# Mutating a minibinder against a SpaA-like domain

The starting design was a 67-residue minibinder that laid a helix, two strands and a loop against its target, a SpaA-like prealbumin fold domain-containing protein from Flavonifractor sp. An306.

Target sequence: MTIENLLPGVYTVTEQSVPENYILDTTPQQVTLEPNRDATVQFQNYKRPTLTIHKVDINGNALTGAIFEVKTKAGVKIGAFPVGQDGSITIENIHLDEGYYIVTEIQAPEGYILDSTPHEVYLRPGKTTEITIENEKKPGLTIRKIDSVTGNALQGAKFELWVLPQDARQIKRGDHYGRARPCY

Starting binder sequence: MKKKLVFHKQPVKGITEEIKEIVLKVFEENALKYIQTKEEKEELKEIIKESKEKNFDFIPYHTLVDE

A model of the two together, with the target as the first chain:
């Protein structure tokens, strides 16, 4: 954009609009116009932050069916974001200021253990931030009843299965996530 | 000082209808906390309706923007 036939003087230039997904620079630039001398001012804009979340198993294989909640560090919940067919989601057009955000899994892939451990990420204008989040698979239990002498399978039995809510959960959390024993 | 509620669309493909229902429910519950005007309430209803249509593969989210 060129503006012609201005009188000499001190001017301020303020950016009024930007293309979609760019951050407006509201800082006025001052320019002095002198006789017989054209001037140029330049505005630079950053894109809004982009966040990519990858959902994987313990071997790094992509998993589908996960949903992540993203909120600001202050606790403003922005939305729930499901991963796509490739086990990933890229959140574009985030109208978020530079800062810290919390990513929390709110739904696990089918057959996997939900892990709602909060993940803090720092989002920066002009940058894509990537985070990889791993889930462990739900175990199965096979109960076999056999004749003690022949080893033949026996039918018609009923069983009760009881969970120890603290011990069962704490053992899994301590062995894998919490590291309850001091190993360091 | 005053924050404005703004809705956005996130393209997504290959999610089940069950997953989409969960996402929309969470989105609506969170956005309702910040609705201040009839216009914002109508925008919320419209973007949820639009997201449910088979022709539009997106999920909605929101931000709070300084006025």
């Amino acid at each position: 954009m060129t503006i012609e036939n201005l009188l000499p003087g001190v001017y301020t230039v303020t950016e009024q609009s930007v293309p979609e997904n760019y951050i407006l620079d509201t800082t006025p630039q001052q320019v002095t116009l002198e006789p017989n001398r054209d001037a140029t001012v330049q505005f630079q804009n950053y894109k809004r932050p982009t966040l990519t979340i990858h959902k994987v198993d313990i071997n790094g294989n992509a998993l589908t069916g996960a949903i992540f909640e993203v909120k600001t560090k202050a606790g403003v919940k922005i939305g729930a974001f499901p991963v796509g067919q490739d086990g990933s989601i890229t959140i574009e057009n985030i109208h978020l200021d530079e800062g810290y955000y919390i990513v929390t899994e709110i739904q696990a892939p089918e057959g996997y253990i939900l892990d709602s451990t909060p993940h803090e990420v720092y989002l920066r204008p002009g940058k894509t931030t990537e985070i990889t989040i791993e889930n462990e698979k739900k175990p199965g239990l096979t109960i076999r009843k056999i004749d003690s002498v022949t080893g033949n399978a026996l039918q018609g039995a009923k069983f009760e299965l009881w969970v120890l809510p603290q011990d069962a959960r704490q053992i899994k959390r301590g062995d894998h996530y919490g590291r309850a024993r001091p190993c360091y | 000082m005053k924050k404005k509620l703004v809705f956005h669309k996130q393209p997504v493909k290959g999610i089940t209808e069950e997953i989409k229902e969960i996402v929309l429910k969470v989105f609506e519950e969170n956005a309702l906390k910040y609705i201040q005007t009839k216009e914002e309430k109508e925008e919320l209803k419209e973007i949820i309706k639009e997201s449910k249509e088979k022709n539009f593969d997106f999920i909605p989210y929101h931000t709070l923007v300084d006025e």

The binder's first helix ran across the target's Ile67, Ala80 and Pro82 and ended beside Val76 and Lys77. Its second strand paired with the target's backbone at Ile78, while its first strand and the following loop reached Phe81, Gln85 and His95. Throughout, residues numbered 64 or lower belong to the binder, and those from 65 upward to the target.

All structures and effects were obtained by computation, not measured by experiment. Each trial was built on and compared with the working design, the best one up to that point.

## Lys33Glu

Predicted affinity for the target increased following Lys33Glu. Near the end of the helix, Lys33 had held a positive charge close to the target's Lys77, and glutamate replaced that likely repulsion with a salt bridge. Neighbouring Tyr34 also gained a hydrogen bond to the Lys77 backbone, although His62 stopped packing against Ile78. The mutation entered the working design.

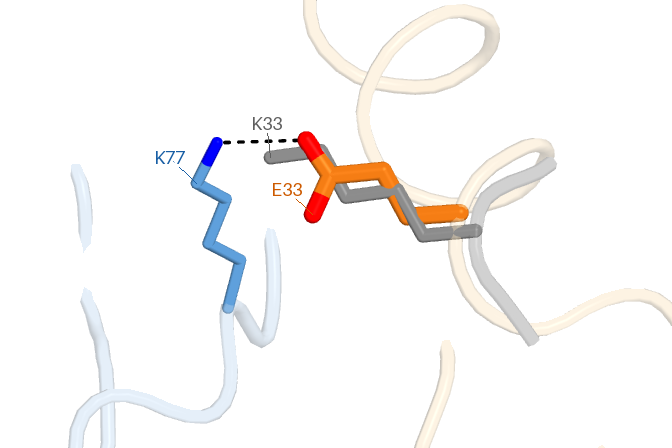
Lys33Glu beside the target's Lys77, with the old side chain in gray, the new one in orange and target residues in blue. Throughout, dashed lines are the polar contacts of just the one model drawn; a bond that most other predictions lack is treated as absent in the text.

## Tyr34Asp and Tyr61Ile

The Tyr34Asp/Tyr61Ile variant, modelled with the target, appeared a far weaker binder and could not be placed reliably. Tyr34 on the helix had covered the target's Val76 and bonded to the Lys77 backbone. Tyr61 on the second strand had rested against Ile78 and Phe81 and bonded to the Asn93 backbone. Removing both rings probably cost too much packing, though their shares could not be separated.

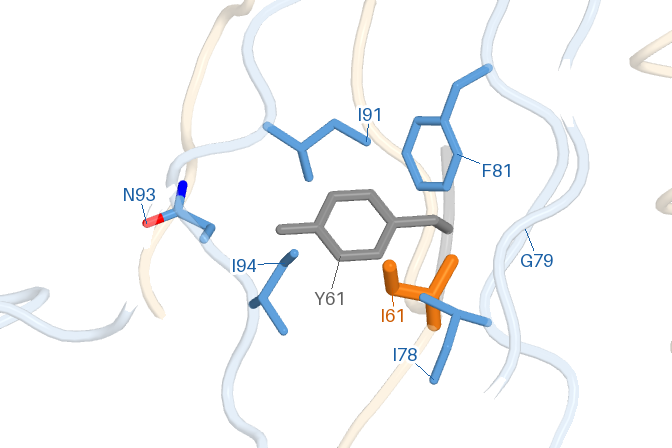
Tyr61Ile, laid onto the earlier design's pose, near the target's Ile78, Phe81 and Asn93.

## Ile59Trp

Where Ile59Trp was made, computed affinity fell sharply. Ile59 on the second strand had touched both Phe81 and Pro82 of the target, whereas tryptophan kept only Pro82. Though also hydrophobic, the large, rigid indole apparently could not fit where the compact branched side chain had.

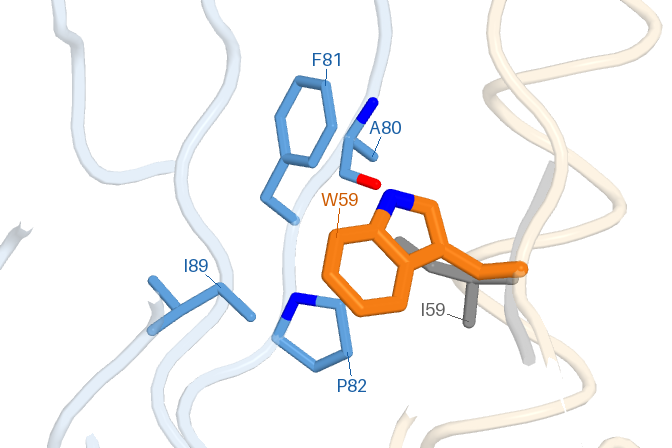
Ile59Trp with the target's Ala80, Phe81, Pro82 and Ile89.

## His8Gln and Gln10Leu

Predicted engagement of the target by the His8Gln/Gln10Leu variant was essentially unchanged. On the first strand, Gln8 lay against the target's His95 as histidine had. Leu10 gave up glutamine's hydrogen bond to the Thr90 backbone but extended its packing from Phe81 to Ile89 and Ile91, plausibly an even exchange. Neither mutation was kept.

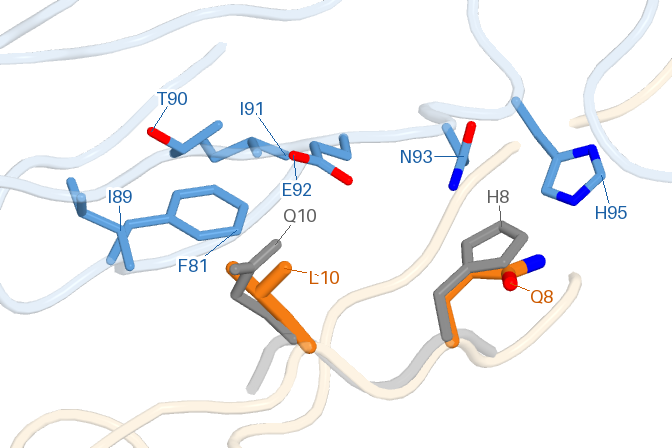
Gln10Leu and His8Gln near the target's Phe81, Ile89, Thr90, Ile91 and His95.

## Ile19Arg and Ile22Ser

Modelled affinity decreased greatly following Ile19Arg and Ile22Ser, and no dependable binding arrangement emerged. Both helix isoleucines had contacted the target's Ile67, with Ile19 also reaching Gly65 and Pro82. A long, charged residue together with a small polar one probably left this nonpolar patch poorly covered.

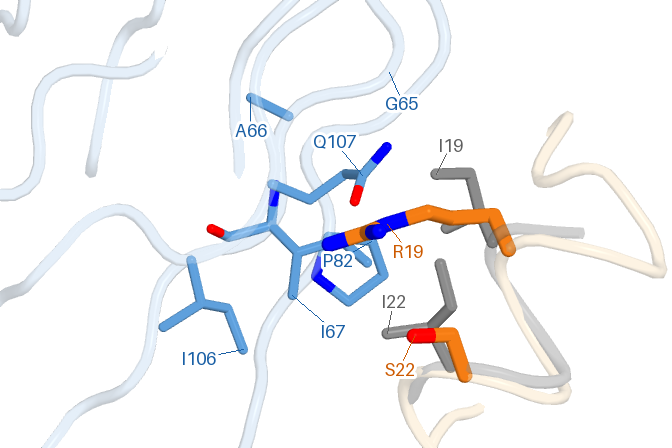
Ile19Arg and Ile22Ser, laid onto the earlier design's pose, by the target's Gly65, Ile67 and Pro82.

## Gly14Ser and Ile15Asp

In the modelled complex, the Gly14Ser/Ile15Asp variant seemed a much weaker binder. In the loop, Ile15 had leaned on the target's Pro82 and Gly14 had grazed Gln85, but neither replacement held a consistent contact. The binder shifted, and Tyr61 lost its hydrogen bond to the Asn93 backbone. A carboxylate is a poor partner for a proline ring, and losing glycine may also have restricted the loop.

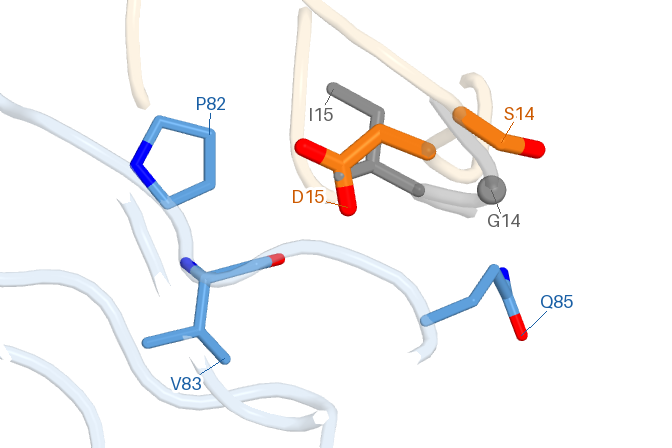
Ile15Asp and Gly14Ser near the target's Pro82, Val83 and Gln85.

## Lys9Arg and Ile19Gln

With Lys9Arg and Ile19Gln, expected affinity climbed. On the helix, Gln19 retained isoleucine's packing against the target's Gly65, Ile67 and Pro82 while adding hydrogen bonds to the backbone of Ala66 and Val83. Nearby, Val12 gained contact with Pro82, Ile22 reached Gln107, and Glu18 formed a hydrogen bond to Gln107.

Position 9 on the first strand made no lasting target contact as either residue. Glutamine, able to pack with its methylenes and bond with its amide, was therefore the likelier cause, although it was not tested alone. Both mutations were carried forward.

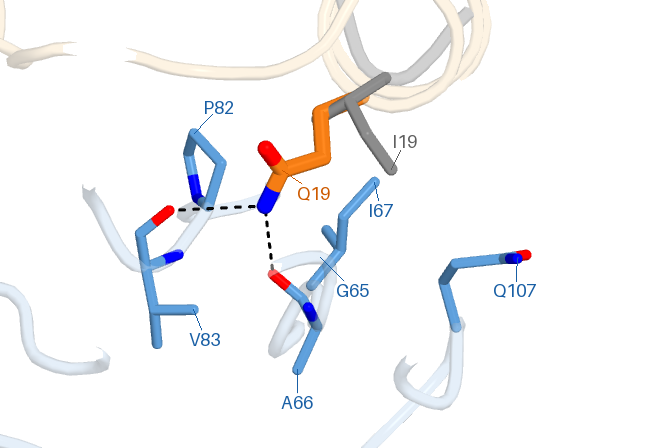
Ile19Gln among the target's Gly65, Ala66, Ile67, Pro82 and Val83.

## Glu18Gln and Ile22Thr

Computed engagement by the Glu18Gln/Ile22Thr variant stayed about level. The hydrogen bond to the target's Gln107 moved along the helix: Gln18 merely packed there, while Thr22 supplied the bond and still touched Ile67. Gln10 gained Ile89 and Val23 lost Ala80. These exchanges seemed to balance, and the working design stood.

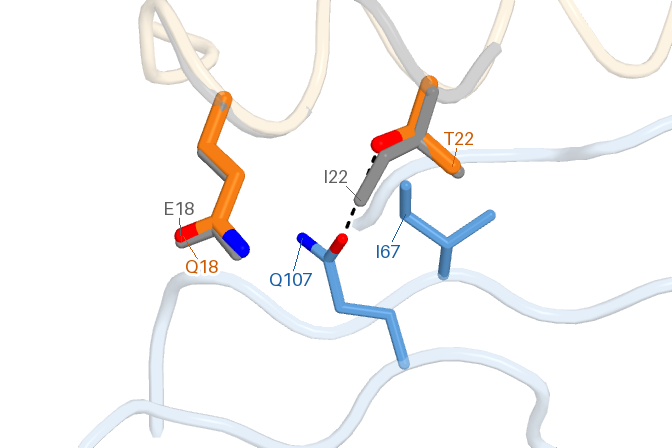
Ile22Thr and Glu18Gln with the target's Ile67 and Gln107.

## Ile22Phe

Predicted affinity decreased following Ile22Phe. The ring kept the target's Ile67 and reached Ile106 in place of Gln107. However, Glu18 lost its bond to Gln107, Gln19 left Gly65, and Val12 left Pro82. The extra bulk appeared to disturb the fit of the helix and the loop before it.

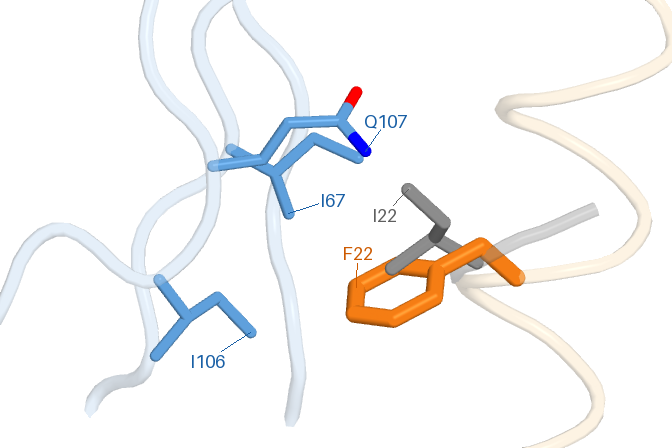
Ile22Phe against the target's Ile67, Ile106 and Gln107.

## Gln10Lys and Asn30Gln

The Gln10Lys/Asn30Gln variant was modelled as a weaker binder. Lys10 preserved the hydrogen bond to the target's Thr90 backbone but traded Phe81 and Ile91 for Ile89, and Val12 lost Pro82. On the helix, Gln30 stayed against Lys77 and added a bond to Glu69. Lost packing around Phe81 may have outweighed that gain, especially since leucine at position 10 had kept such packing and been tolerated.

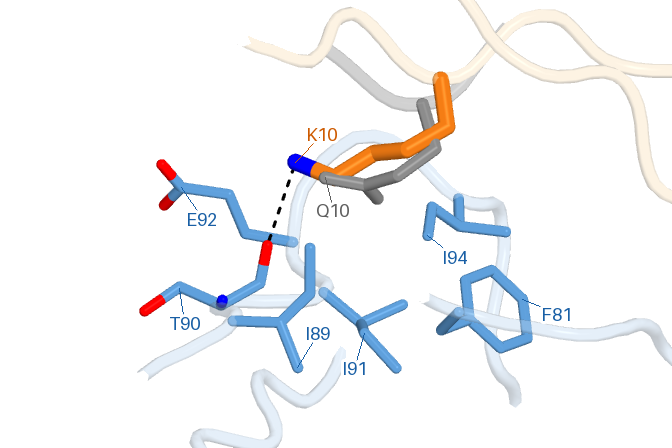
Gln10Lys near the target's Phe81, Ile89, Thr90 and Ile91.

## Val23Gly and Tyr61Leu

Where Val23Gly and Tyr61Leu were made, predicted affinity dropped steeply, and the binder's placement became uncertain. Val23 had bridged the target's Ile67, Ala80 and Pro82, whereas glycine offers no side chain and tends to destabilize helices. Leucine may also have been an inadequate substitute for Tyr61's flat ring against Ile78 and Phe81. Either change could have been responsible.

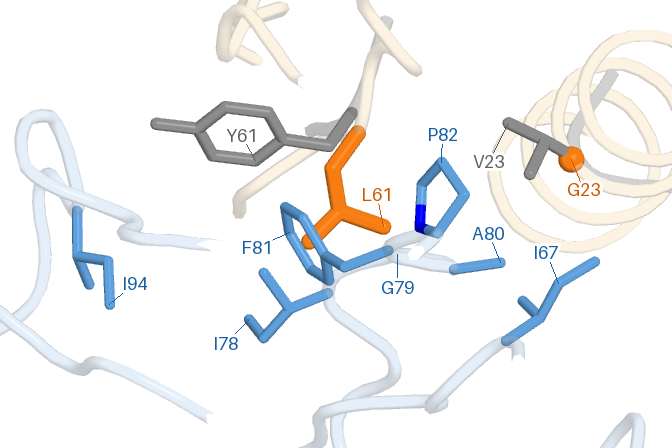
Tyr61Leu and Val23Gly, laid onto the earlier design's pose, by the target's Ile67, Ile78, Ala80, Phe81 and Pro82.

## Lys13Arg and Gly14Pro

Modelled engagement by the Lys13Arg/Gly14Pro variant waned markedly. Lys13 had formed a main-chain hydrogen bond with the target's Gln85, but Arg13 only brushed Gly84. Pro14 remained marginal to the interface, as glycine had been, and Val12 lost Pro82. Since arginine has the same backbone groups as lysine, the more plausible cause was proline reshaping the loop.

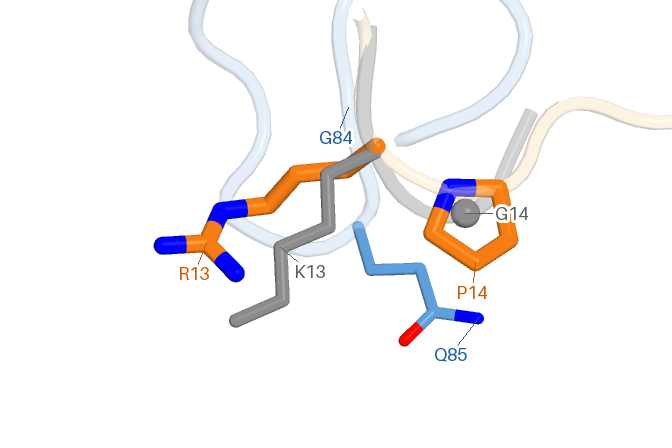
Lys13Arg and Gly14Pro beside the target's Gly84 and Gln85.

## Glu18Lys and His62Leu

Computed affinity increased following Glu18Lys and His62Leu. On the helix, Lys18 hardly reached the target's Gln107, to which glutamate had bonded. On the second strand, Leu62 kept the main-chain pairing with Ile78 but lacked histidine's bond to the Lys77 backbone. The contacts did not explain the gain, though they suggested that both lost bonds were dispensable. The two mutations joined the working design.

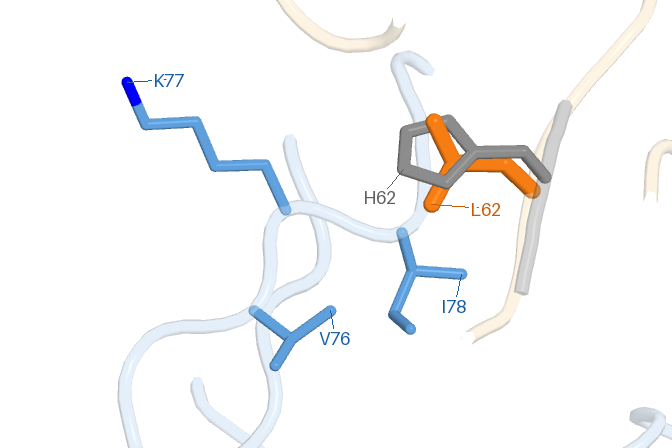
His62Leu alongside the target's Val76, Lys77 and Ile78.

## Val23Trp and Tyr61Ser

Modelled with the target, the Val23Trp/Tyr61Ser variant seemed a far weaker binder. Trp23 retained only the target's Ala80, losing Ile67 and Pro82, while Ser61 kept Phe81 but exchanged Ile78 for Ile94. His8 and Gln10 found new contacts around Glu92 to Ile94, yet the Lys13 bond to Gln85 disappeared, as did Val12's contact with Pro82 and Thr63's with His95. Adding bulk on the helix while removing it from the strand probably reseated the binder unfavourably.

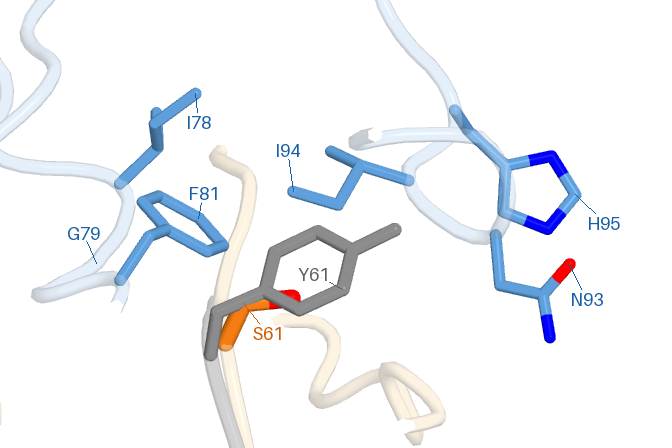
Tyr61Ser near the target's Ile78, Phe81 and Ile94.

## Val12Leu and Leu62Tyr

With Val12Leu and Leu62Tyr, expected affinity slipped, even though both residues gained contacts. Leu12 in the loop added the target's Ile89 to Pro82, and Tyr62 kept the strand pairing while packing on Lys77 and bonding to its backbone. Asn30 also bonded to Glu69.

Meanwhile, Glu33 lost its salt bridge to Lys77, Tyr34 its bond to that residue's backbone, and Lys13 its bond to Gln85. Each larger side chain may have displaced its neighbours' more useful interactions.

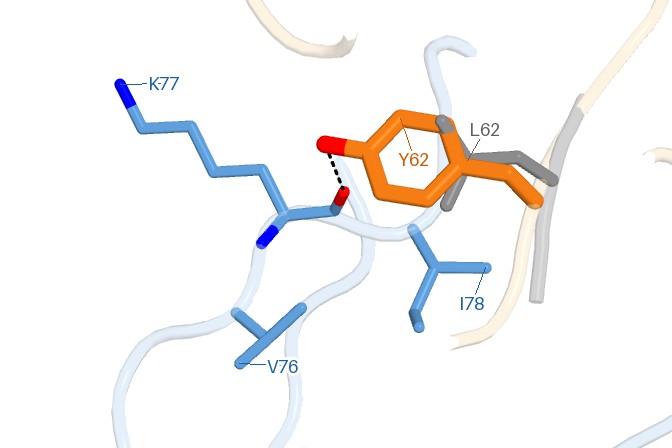
Leu62Tyr with the target's Val76, Lys77 and Ile78.

## Val23Thr and Tyr61Phe

Predicted engagement by the Val23Thr/Tyr61Phe variant persisted with little change. Phe61 packed against the target's Ile78 and Phe81 just as tyrosine had, suggesting that the hydroxyl was unnecessary. Thr23 touched only Ala80 and Gln10 lost Ile91, perhaps offset by Val26 reaching Ile106 and Asn30 bonding to Glu69. The pair was not adopted.

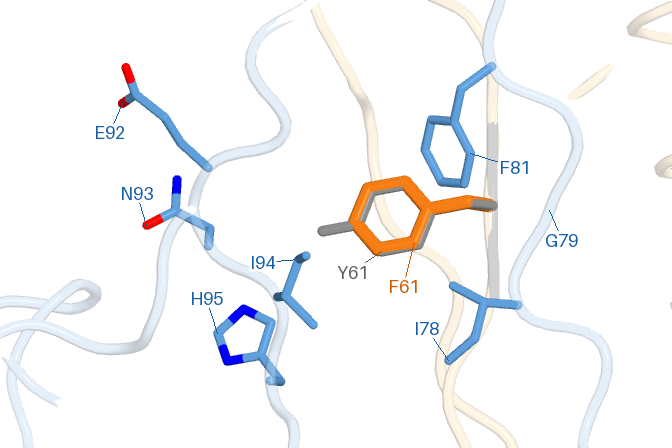
Tyr61Phe by the target's Ile78, Phe81 and Ile94.

## His8Thr and Ile15Ser

Modelled affinity decreased following His8Thr and Ile15Ser. Thr8 contacted the target's Asn93 instead of His95, while Ser15 stayed on Pro82 and added a bond to the Val83 backbone. Gln10 bonded to the Glu92 backbone, and Tyr61 took over its contact with Ile91. However, Lys13 lost its bond to Gln85 and Ile22 left Gln107. The shorter side chains may have loosened the strand and loop, but neither could be singled out.

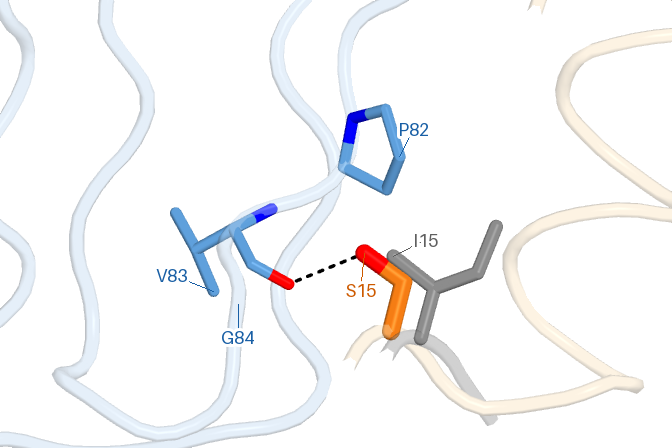
Ile15Ser beside the target's Pro82, Val83 and Gly84.

## Val23Met

In the modelled complex, the Val23Met variant seemed no different as a binder. Methionine kept the target's Ala80 and Pro82 but lost Ile67. Val26 gained Ile106, and Gln10 and Asn30 bonded to Glu92 and Glu69 respectively, while Val12 left Pro82 and Thr63 left Leu96. The flexible side chain was apparently accommodated without net benefit and was not kept.

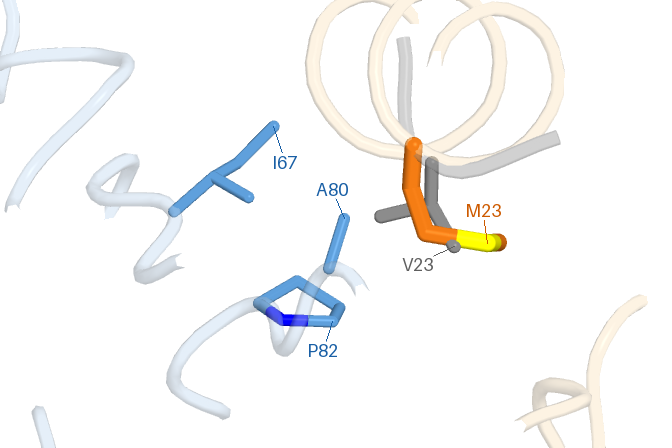
Val23Met with the target's Ile67, Ala80 and Pro82.

## The final design

The best design carried Lys9Arg, Glu18Lys, Ile19Gln, Lys33Glu and His62Leu. It was predicted to bind far better than the starting design, with a confidently modelled interface.

Final binder sequence: MKKKLVFHRQPVKGITEKQKEIVLKVFEENALEYIQTKEEKEELKEIIKESKEKNFDFIPYLTLVDE

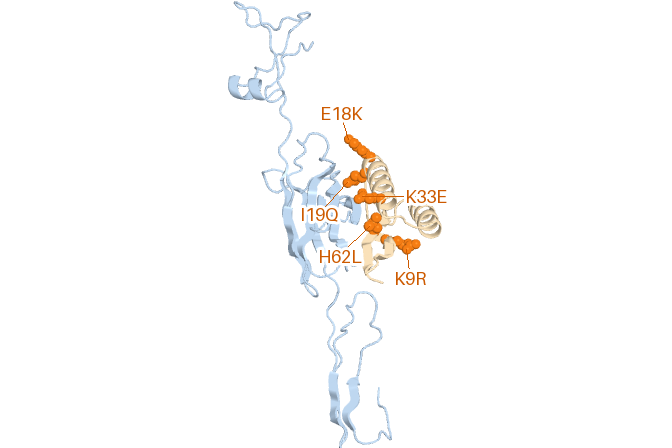
The final complex, with the target in pale blue, the binder in pale orange and side chains that differ from the start as orange spheres.

## What the target wants from a binder

The predictions favoured close, moderately sized packing over the target's Ile67, Ala80, Phe81 and Pro82. Isoleucine suited binder positions 15, 22 and 59, and valine suited 23. Position 23 also accepted methionine, and threonine was tolerated at 22 or 23 in paired mutations. Position 10 needed to reach Phe81, apparently with either glutamine or leucine. Position 61 seemed to want an aromatic ring against Ile78 and Phe81, though every replacement there came with a second mutation.

Around this patch, the models favoured glutamate at 33 opposite the target's Lys77, with Tyr34 beside it, and glutamine at 19 to combine packing with bonds to exposed backbone. The best design also kept main-chain bonds from Leu62 to Ile78 and from Lys13 to Gln85, the latter in a loop with glycine at 14.

The predictions argued against a positive charge at 33 and against bulky rings at 22 and 59. Less certainly, because the mutations were paired, they disfavoured replacing Gly14, introducing charge at 10, 15 or 19, placing glycine or tryptophan at 23, and crowding Lys77 from position 62. New contacts were no guarantee of better predicted binding when they displaced existing ones.